User: The target is glutaredoxin-1 from Babesia: MRGSDISHWVNGSINKSKVVVFSKTTCPYCIKANGILNSVAPKQLTINQLDDNPDRAEIMEYFRETTGAATVPRVFIGGKFFGDCSKTVAANESGELKKVLEEAGCQ

The starting binder is a nanobody: QVQLQESGGGSVQPGGSLTLSCAASGYTSSFPNMGWFRQAPGKENEGVAAISRRGRYTTYADSVKGRFTISRDNAKDTVYLRMNSLKPEDTAIYYCASLNFGSFGRKARDYWGQGTQVTVSS

The predicted pose of the binder on its target:
């Protein structure tokens, strides 16, 4: 997948549902974040597992440039980059996650 | 705080070309991910093109792929939209915007400018 194809694919992917996570199945941070998001927005959650994606390295470089880190999880809510696992945990504990989900139209 | 000023709009015949510029000011460390959006009268705002903060990645709406090119010059804190093979349906007010990341979504915009008119008429 070429650079412009990566951008187009990611843009399409983040619009598939109101909560979208780019993830790896064995990553402990991904498991934790996905668990939180599944508990609060189960009907609006899409998880893109990158484990066997042949374009994974370029997808992660796209995230480095556009979000500041080439790490998983990459959490998107309402088509907007939300954060990583630490952000998700903190936002859940503070009540911010509920507010962001409500603004995105999640129930 | 980012302030954005678009320029370069105008009237052209179908098949013509224009280049829009978006000058940015007020940022502290790096010129952000940027995009161009447009709004035709009576229509919803739509994303046209986006470019990552260092310019490595670009995204285009299907309606403009192959005709429009987004680019940036970070030494001048400026983003460009080169528009070729213009059609009457490209008539709109064009806005540049800073983006949360490389997305076209309306909620991805952090700041946007006042806009510049592009008119493509017979």
């Amino acid at each position: 997948m070429r650079g412009s194809d990566i951008s187009h694919w990611v843009n399409g992917s983040i619009n598939k549902s109101k909560v979208v996570v780019f993830s790896k199945t064995t990553c402990p941070y991904c498991i934790k974040a996905n668990g939180i998001l599944n508990s609060v927005a189960p009907k609006q959650l899409t998880i893109n597992q990158l484990d066997d994606n042949p374009d994974r390295a370029e997808i992660m470089e796209y995230f480095r440039e556009t979000t500041g880190a080439a790490t998983v999880p990459r959490v998107f809510i309402g088509g907007k980059f939300f954060g990583d696992c630490s952000k998700t945990v903190a936002a859940n504990e503070s009540g911010e996650l509920k507010k962001v989900l409500e603004e995105a139209g999640c129930q | 705080q980012v302030q954005l000023q678009e320029s370069g709009g105008g009237s052209v015949q179908p098949g013509g070309s224009l280049t829009l510029s978006c000058a940015a000011s007020g940022y502290t460390s790096s010129f952000p991910n940027m995009g161009w959006f447009r709004q035709a009268p009576g229509k919803e705002n739509e994303g046209v093109a986006a470019i990552s903060r260092r310019g490595r990645y670009t995204t285009y709406a299907d309606s403009v792929k192959g005709r429009f090119t987004i680019s940036r010059d970070n030494a001048k804190d400026t983003v460009y939209l080169r528009m070729n093979s213009l059609k009457p349906e490209d008539t709109a007010i064009y806005y540049c915007a800073s983006l949360n990341f490389g997305s076209f979504g309306r909620k991805a915009r952090d700041y946007w400018g006042q806009g510049t008119q592009v008119t493509v008429s017979s």

Where does it sit?

Expert: The structures and binding effects described here all come from prediction, not measurement. Numbering runs sequentially along each chain, not by an antibody scheme. The nanobody's CDR2 loop gathers around target E65 and reaches the helix bearing target S7. CDR1 meets target T66, while CDR3 lies against target N11, I14, F76, K80 and F81.

User: The first variant changes the binder from R to K at position 54 and K to R at position 107. What happens?

Expert: R54 packs against target E65 and hydrogen-bonds to it through the backbone; K107 bonds to the backbone of target E103. Predicted binding is greatly reduced, and no reliable pose emerges. Both substitutions preserve charge, and the contacts offer no explanation.

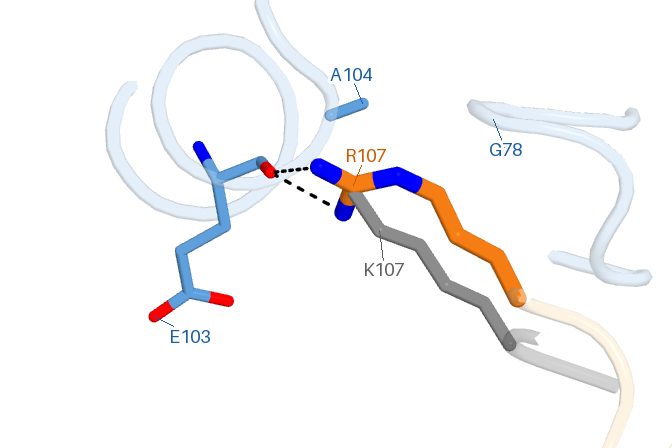
Binder K to R at position 107 near target G78, E103 and A104, with the old side chain gray, the new one orange and target residues blue. These views use one predicted model apiece and draw its polar contacts as dashes; the discussion ignores those that don't recur across predictions.

User: What about P to Y at position 32 with G to P at position 102?

Expert: P32 has no consistent target contact, and G102 only grazes target Y62 and T66. Predicted binding is greatly improved, making this the running best. P102 packs against T66, while Y32 makes no lasting contact. Proline may stiffen CDR3 in a useful shape, though either substitution could contribute. The gain comes despite binder R56 and Y57 losing their polar contacts with target E61 and E58.

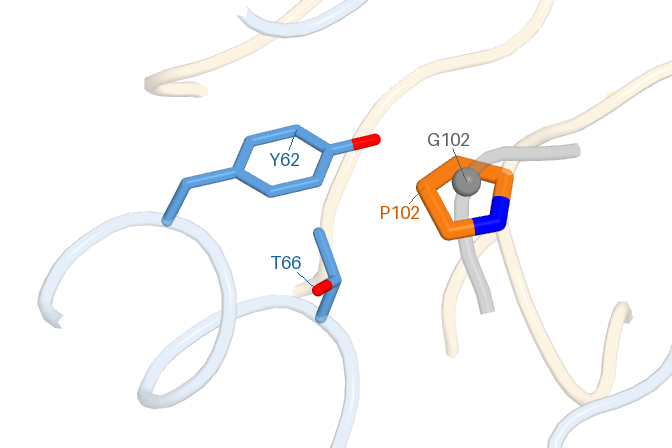
Binder G to P at position 102, with target Y62 and T66.

User: And N to L at position 33 with K to R at position 107?

Expert: N33 hydrogen-bonds to the backbone of target T66, and K107 now just brushes target K80. The variant is far inferior by the computed score and has no dependable pose. Leucine's side chain cannot make asparagine's hydrogen bond, which may matter, but its effect is not isolated.

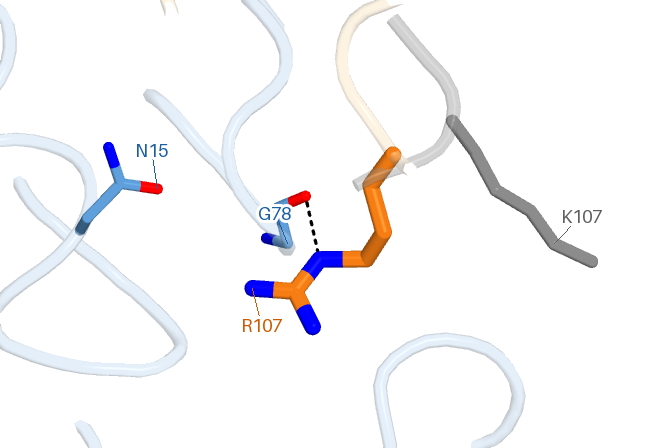
Binder K to R at position 107, with target N15 and G78.

User: How about S to N at position 52 and R to T at position 56?

Expert: Both hydrogen-bond to target E65, S52 by its side chain and R56 by its backbone. Predicted binding is sharply reduced, with no trustworthy placement. A small hydroxyl may fit beside the glutamate where a bulkier amide cannot, and threonine also removes a positive charge.

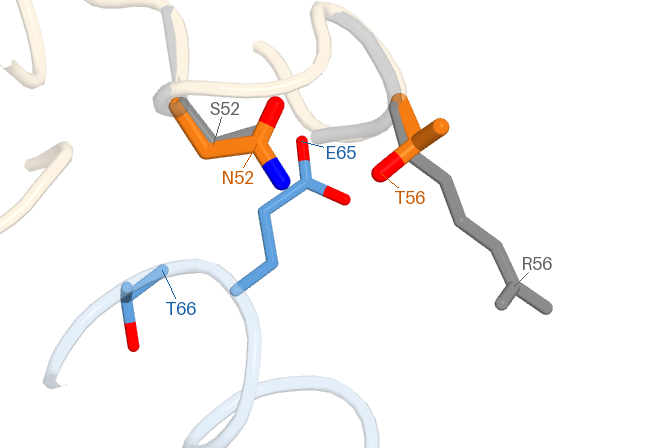
Binder S to N at position 52 and R to T at position 56, overlaid on the earlier pose, with target E65 and T66.

User: Suppose it is R to L at position 56 and P to R at position 102?

Expert: R56 has that backbone bond to target E65, and P102 rests on target T66. By the computed score this pair is far inferior, and its pose is uncertain. Losing a charge near E65 or crowding T66 with a long side chain could be responsible.

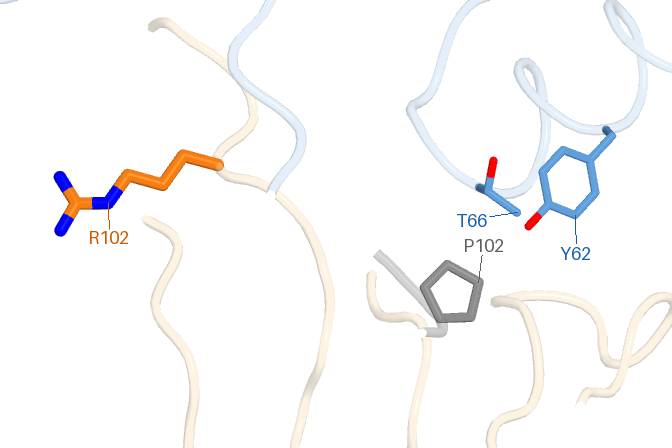
Binder P to R at position 102, overlaid on the earlier pose, with target Y62 and T66.

User: What of R to K at position 54 with F to L at position 104?

Expert: R54 packs and bonds against target E65, while F104 has no regular contact here. Predicted binding is improved, and this becomes the running best. K54 keeps the same contacts, and L104 only skims target N11, so those contacts leave the gain unexplained. Lysine at 54 also appears in the first variant, so its context seems to matter.

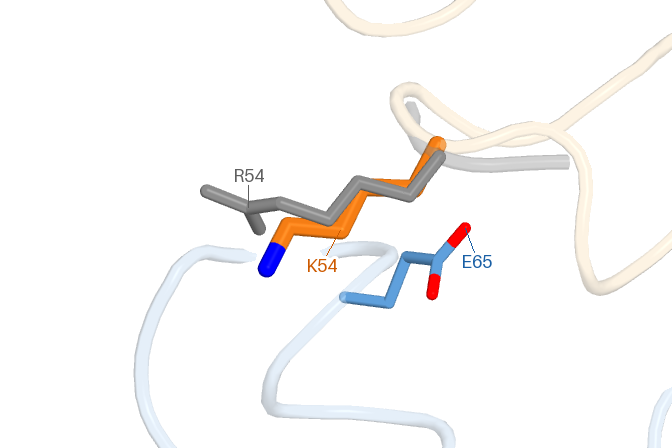
Binder R to K at position 54, with target E65.

User: Next, P to N at position 102 and S to T at position 103?

Expert: P102 packs on target T66; S103 lightly touches target N11 and G79. Predicted binding is essentially unchanged, so the running best stays. N102 keeps the packing and hydrogen-bonds to target Y62 and N11, and T103 also bonds to N11. The extra bonds may merely repay the cost of shedding water and losing proline's rigidity.

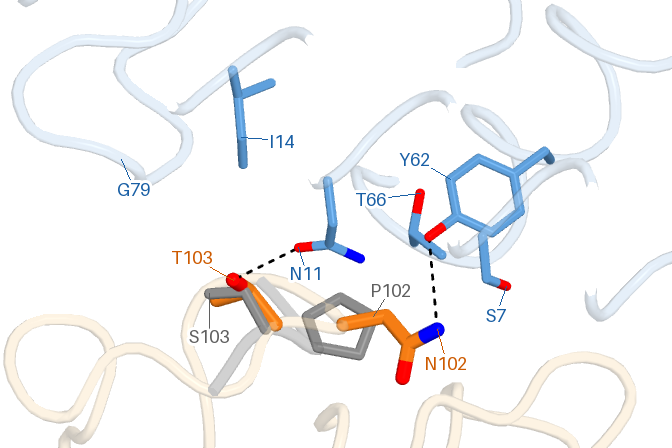
Binder P to N at position 102 and S to T at position 103, with target S7, N11, I14, Y62, T66 and G79.

User: And R to Q at position 53 with Y to F at position 57?

Expert: R53 packs against target E65 and bonds to its backbone; Y57 lies against target G3, Y62 and E65. Here predicted binding is reduced. Both replacements retain those contacts, so the cause is unclear, though a charge and a hydroxyl disappear beside an acidic helix.

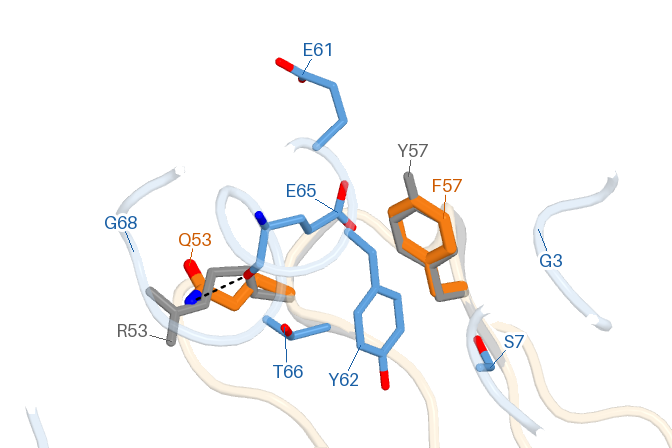
Binder Y to F at position 57 and R to Q at position 53, with target G3, S7, E61, Y62, E65, T66 and G68.

User: What about K to R at position 54 and P to L at position 102?

Expert: K54 packs and bonds against target E65, and P102 sits on target T66. The result is inferior by the computed score. L102 packs on target Y62 and T66 and gains a backbone bond to target N11, but R54 keeps only its bond, and binder F101 loses its packing on target F81. Leucine may shift CDR3, although restoring arginine could also cost something.

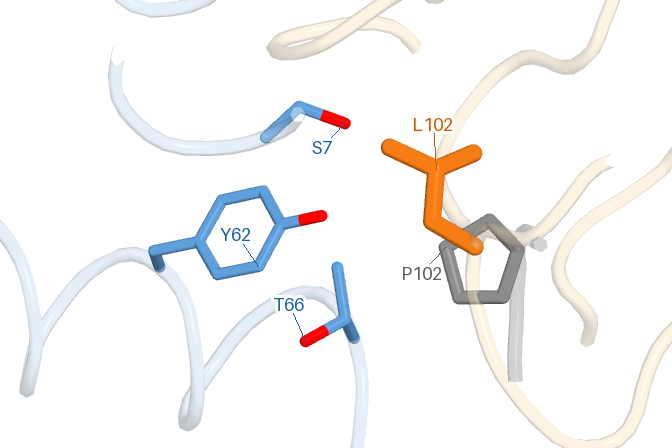
Binder P to L at position 102, with target S7, Y62 and T66.

User: How do S to G at position 52 and Y to N at position 57 fare?

Expert: S52 hydrogen-bonds to target E65, and Y57 covers target G3, Y62 and E65. Predicted binding is reduced by a wide margin. G52 hardly reaches E65; N57 adds bonds to it but loses G3. Those bonds apparently cannot replace the serine hydroxyl and the broad aromatic ring together.

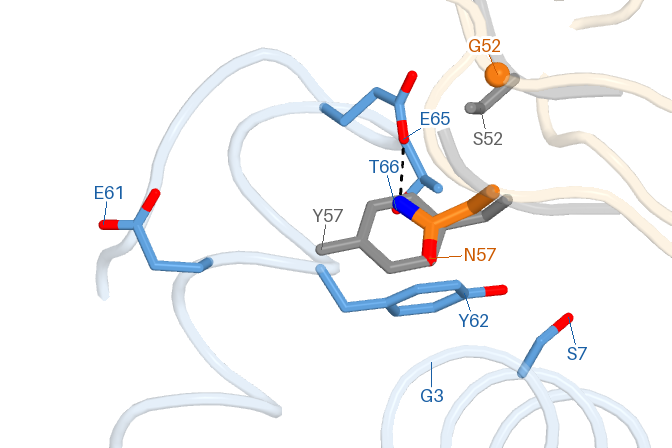
Binder Y to N at position 57 and S to G at position 52, with target G3, S7, E61, Y62, E65 and T66.

User: And R to K at position 56 with P to N at position 102?

Expert: In the running best, R56 makes both a backbone bond and a salt bridge with target E65, while P102 packs on target T66. Predicted binding is reduced. K56 keeps only the backbone bond; N102 keeps the packing and adds a backbone bond to target N11. Since N102 is tolerated alongside T103, the lost salt bridge is the likelier cause.

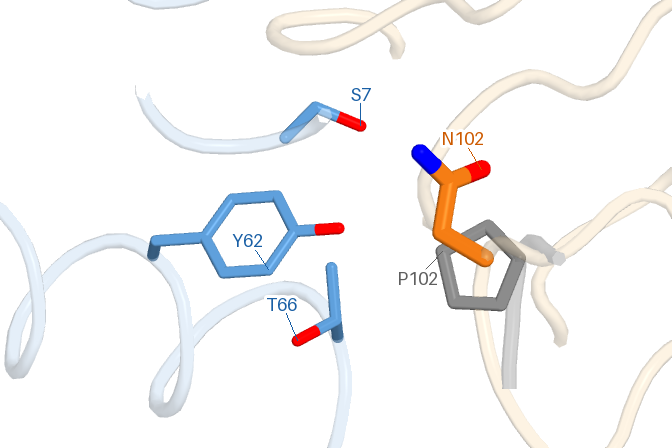
Binder P to N at position 102, with target S7, Y62 and T66.

User: What about R to Y at position 56 and N to W at position 100?

Expert: R56 holds target E65, while N100 packs against target K80 and F81 and bonds to the F81 backbone. This variant is much inferior by the computed score. Y56 merely packs on E65, and W100 only grazes target T66, K80 and F81. The rings seem poor substitutes for polar links at these two spots.

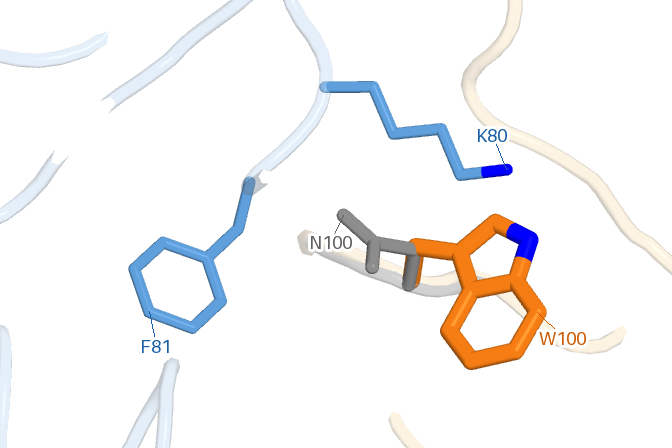
Binder N to W at position 100, with target K80 and F81.

User: And G to N at position 55 with N to F at position 100?

Expert: G55 bonds through its backbone to target E65, and N100 has its contacts with target K80 and F81. Predicted binding is heavily reduced, leaving no credible pose. Phenylalanine's side chain cannot hydrogen-bond to the F81 backbone, a plausible cause, though N55 may contribute.

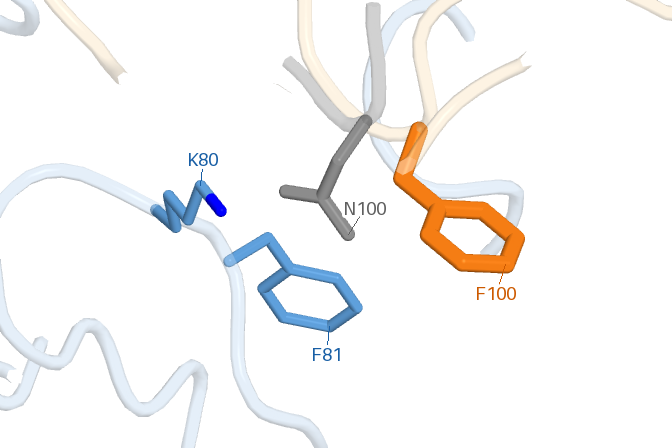
Binder N to F at position 100, with target K80 and F81.

User: How about T to Y at position 59 and K to R at position 107?

Expert: T59 makes only glancing contact with target S7 and N11, as does K107 with target K80 and E103. The pair is superior by the computed score and becomes the running best. Y59 packs on target H8 and N11, R107 bonds to the backbone of target G78, and binder T58 gains a backbone bond to S7. Longer reach at the interface's edges probably helps. R107 also appears in two much weaker predictions, so it is no general remedy.

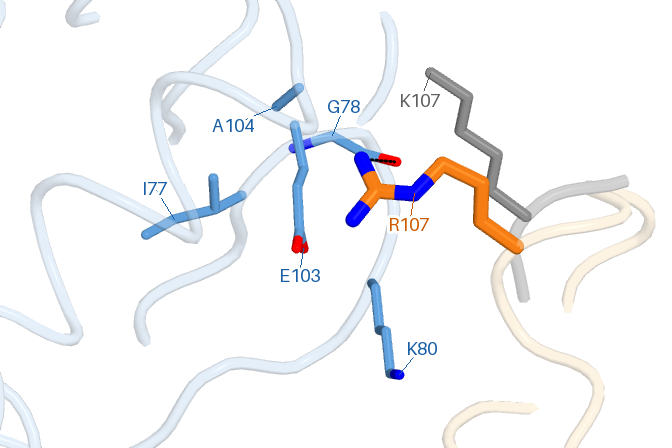
Binder K to R at position 107, with target I77, G78, K80, E103 and A104.

User: What of R to I at position 53 and G to D at position 55?

Expert: R53 packs on target E65 and bonds to its backbone, while G55 bonds to E65 through its own backbone. Predicted binding is about the same, and the running best stays. I53 keeps only the packing, and D55 keeps the bond. Neither arginine nor glycine seems essential here, perhaps because packing and backbone bonds can survive a change of side chain.

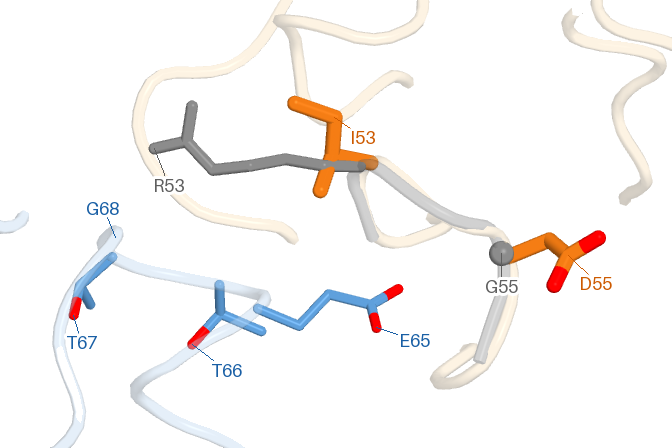
Binder R to I at position 53 and G to D at position 55, with target E65, T66, T67 and G68.

User: And Y to R at position 59 with S to P at position 103?

Expert: Y59 packs on target H8 and N11; S103 brushes target N11, I14 and G79. Predicted binding is greatly reduced. R59 loses H8, P103 only grazes N11, and binder T58 loses its bond to target S7, although binder R56 regains a salt bridge with target E61. The grip on the S7 helix probably weakens, and proline may strain CDR3.

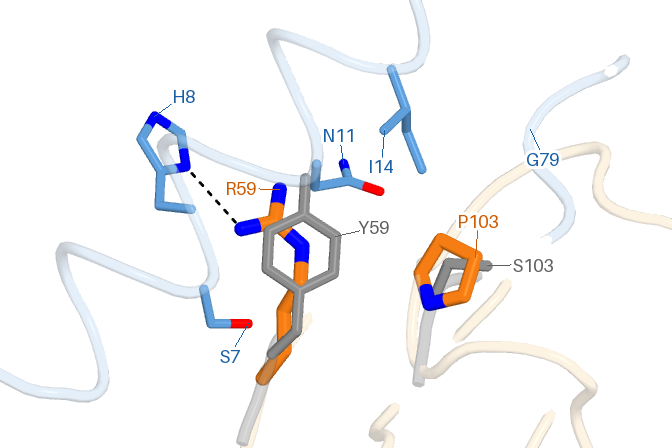
Binder Y to R at position 59 and S to P at position 103, with target S7, H8, N11, I14 and G79.

User: Which design is best overall?

Expert: It carries Y32, K54, Y59, P102, L104 and R107, has a confidently modelled interface, and is far superior to the start by the computed score: QVQLQESGGGSVQPGGSLTLSCAASGYTSSFYNMGWFRQAPGKENEGVAAISRKGRYTYYADSVKGRFTISRDNAKDTVYLRMNSLKPEDTAIYYCASLNFPSLGRRARDYWGQGTQVTVSS

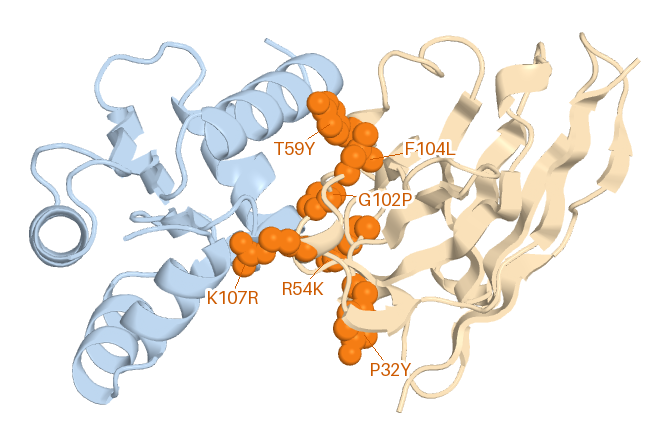
The final complex, with the target pale blue, the binder pale orange and side chains that differ from the start as orange spheres.

User: What does this target want from a binder?

Expert: The predictions favor surrounding target E65 with CDR2 backbone hydrogen bonds, a small hydroxyl at binder position 52 and arginine at 56. They favor tyrosines at binder 57 and 59, against target Y62 and H8, and asparagines at binder 33 and 100, bonding to the backbones of target T66 and F81. Binder F101, never substituted, fills a largely hydrophobic patch including target V10, I14, F63 and F76. Beside it, compact proline at 102 suits target T66, while arginine at 107 can reach target G78.

Binder positions 53 and 55 tolerate some change. The predictions argue against replacing S52 or R56, putting aromatics at 100, or giving up either tyrosine, and extra hydrogen bonds alone promise no gain. Because every substitution comes paired with another, these single-position preferences remain inferences.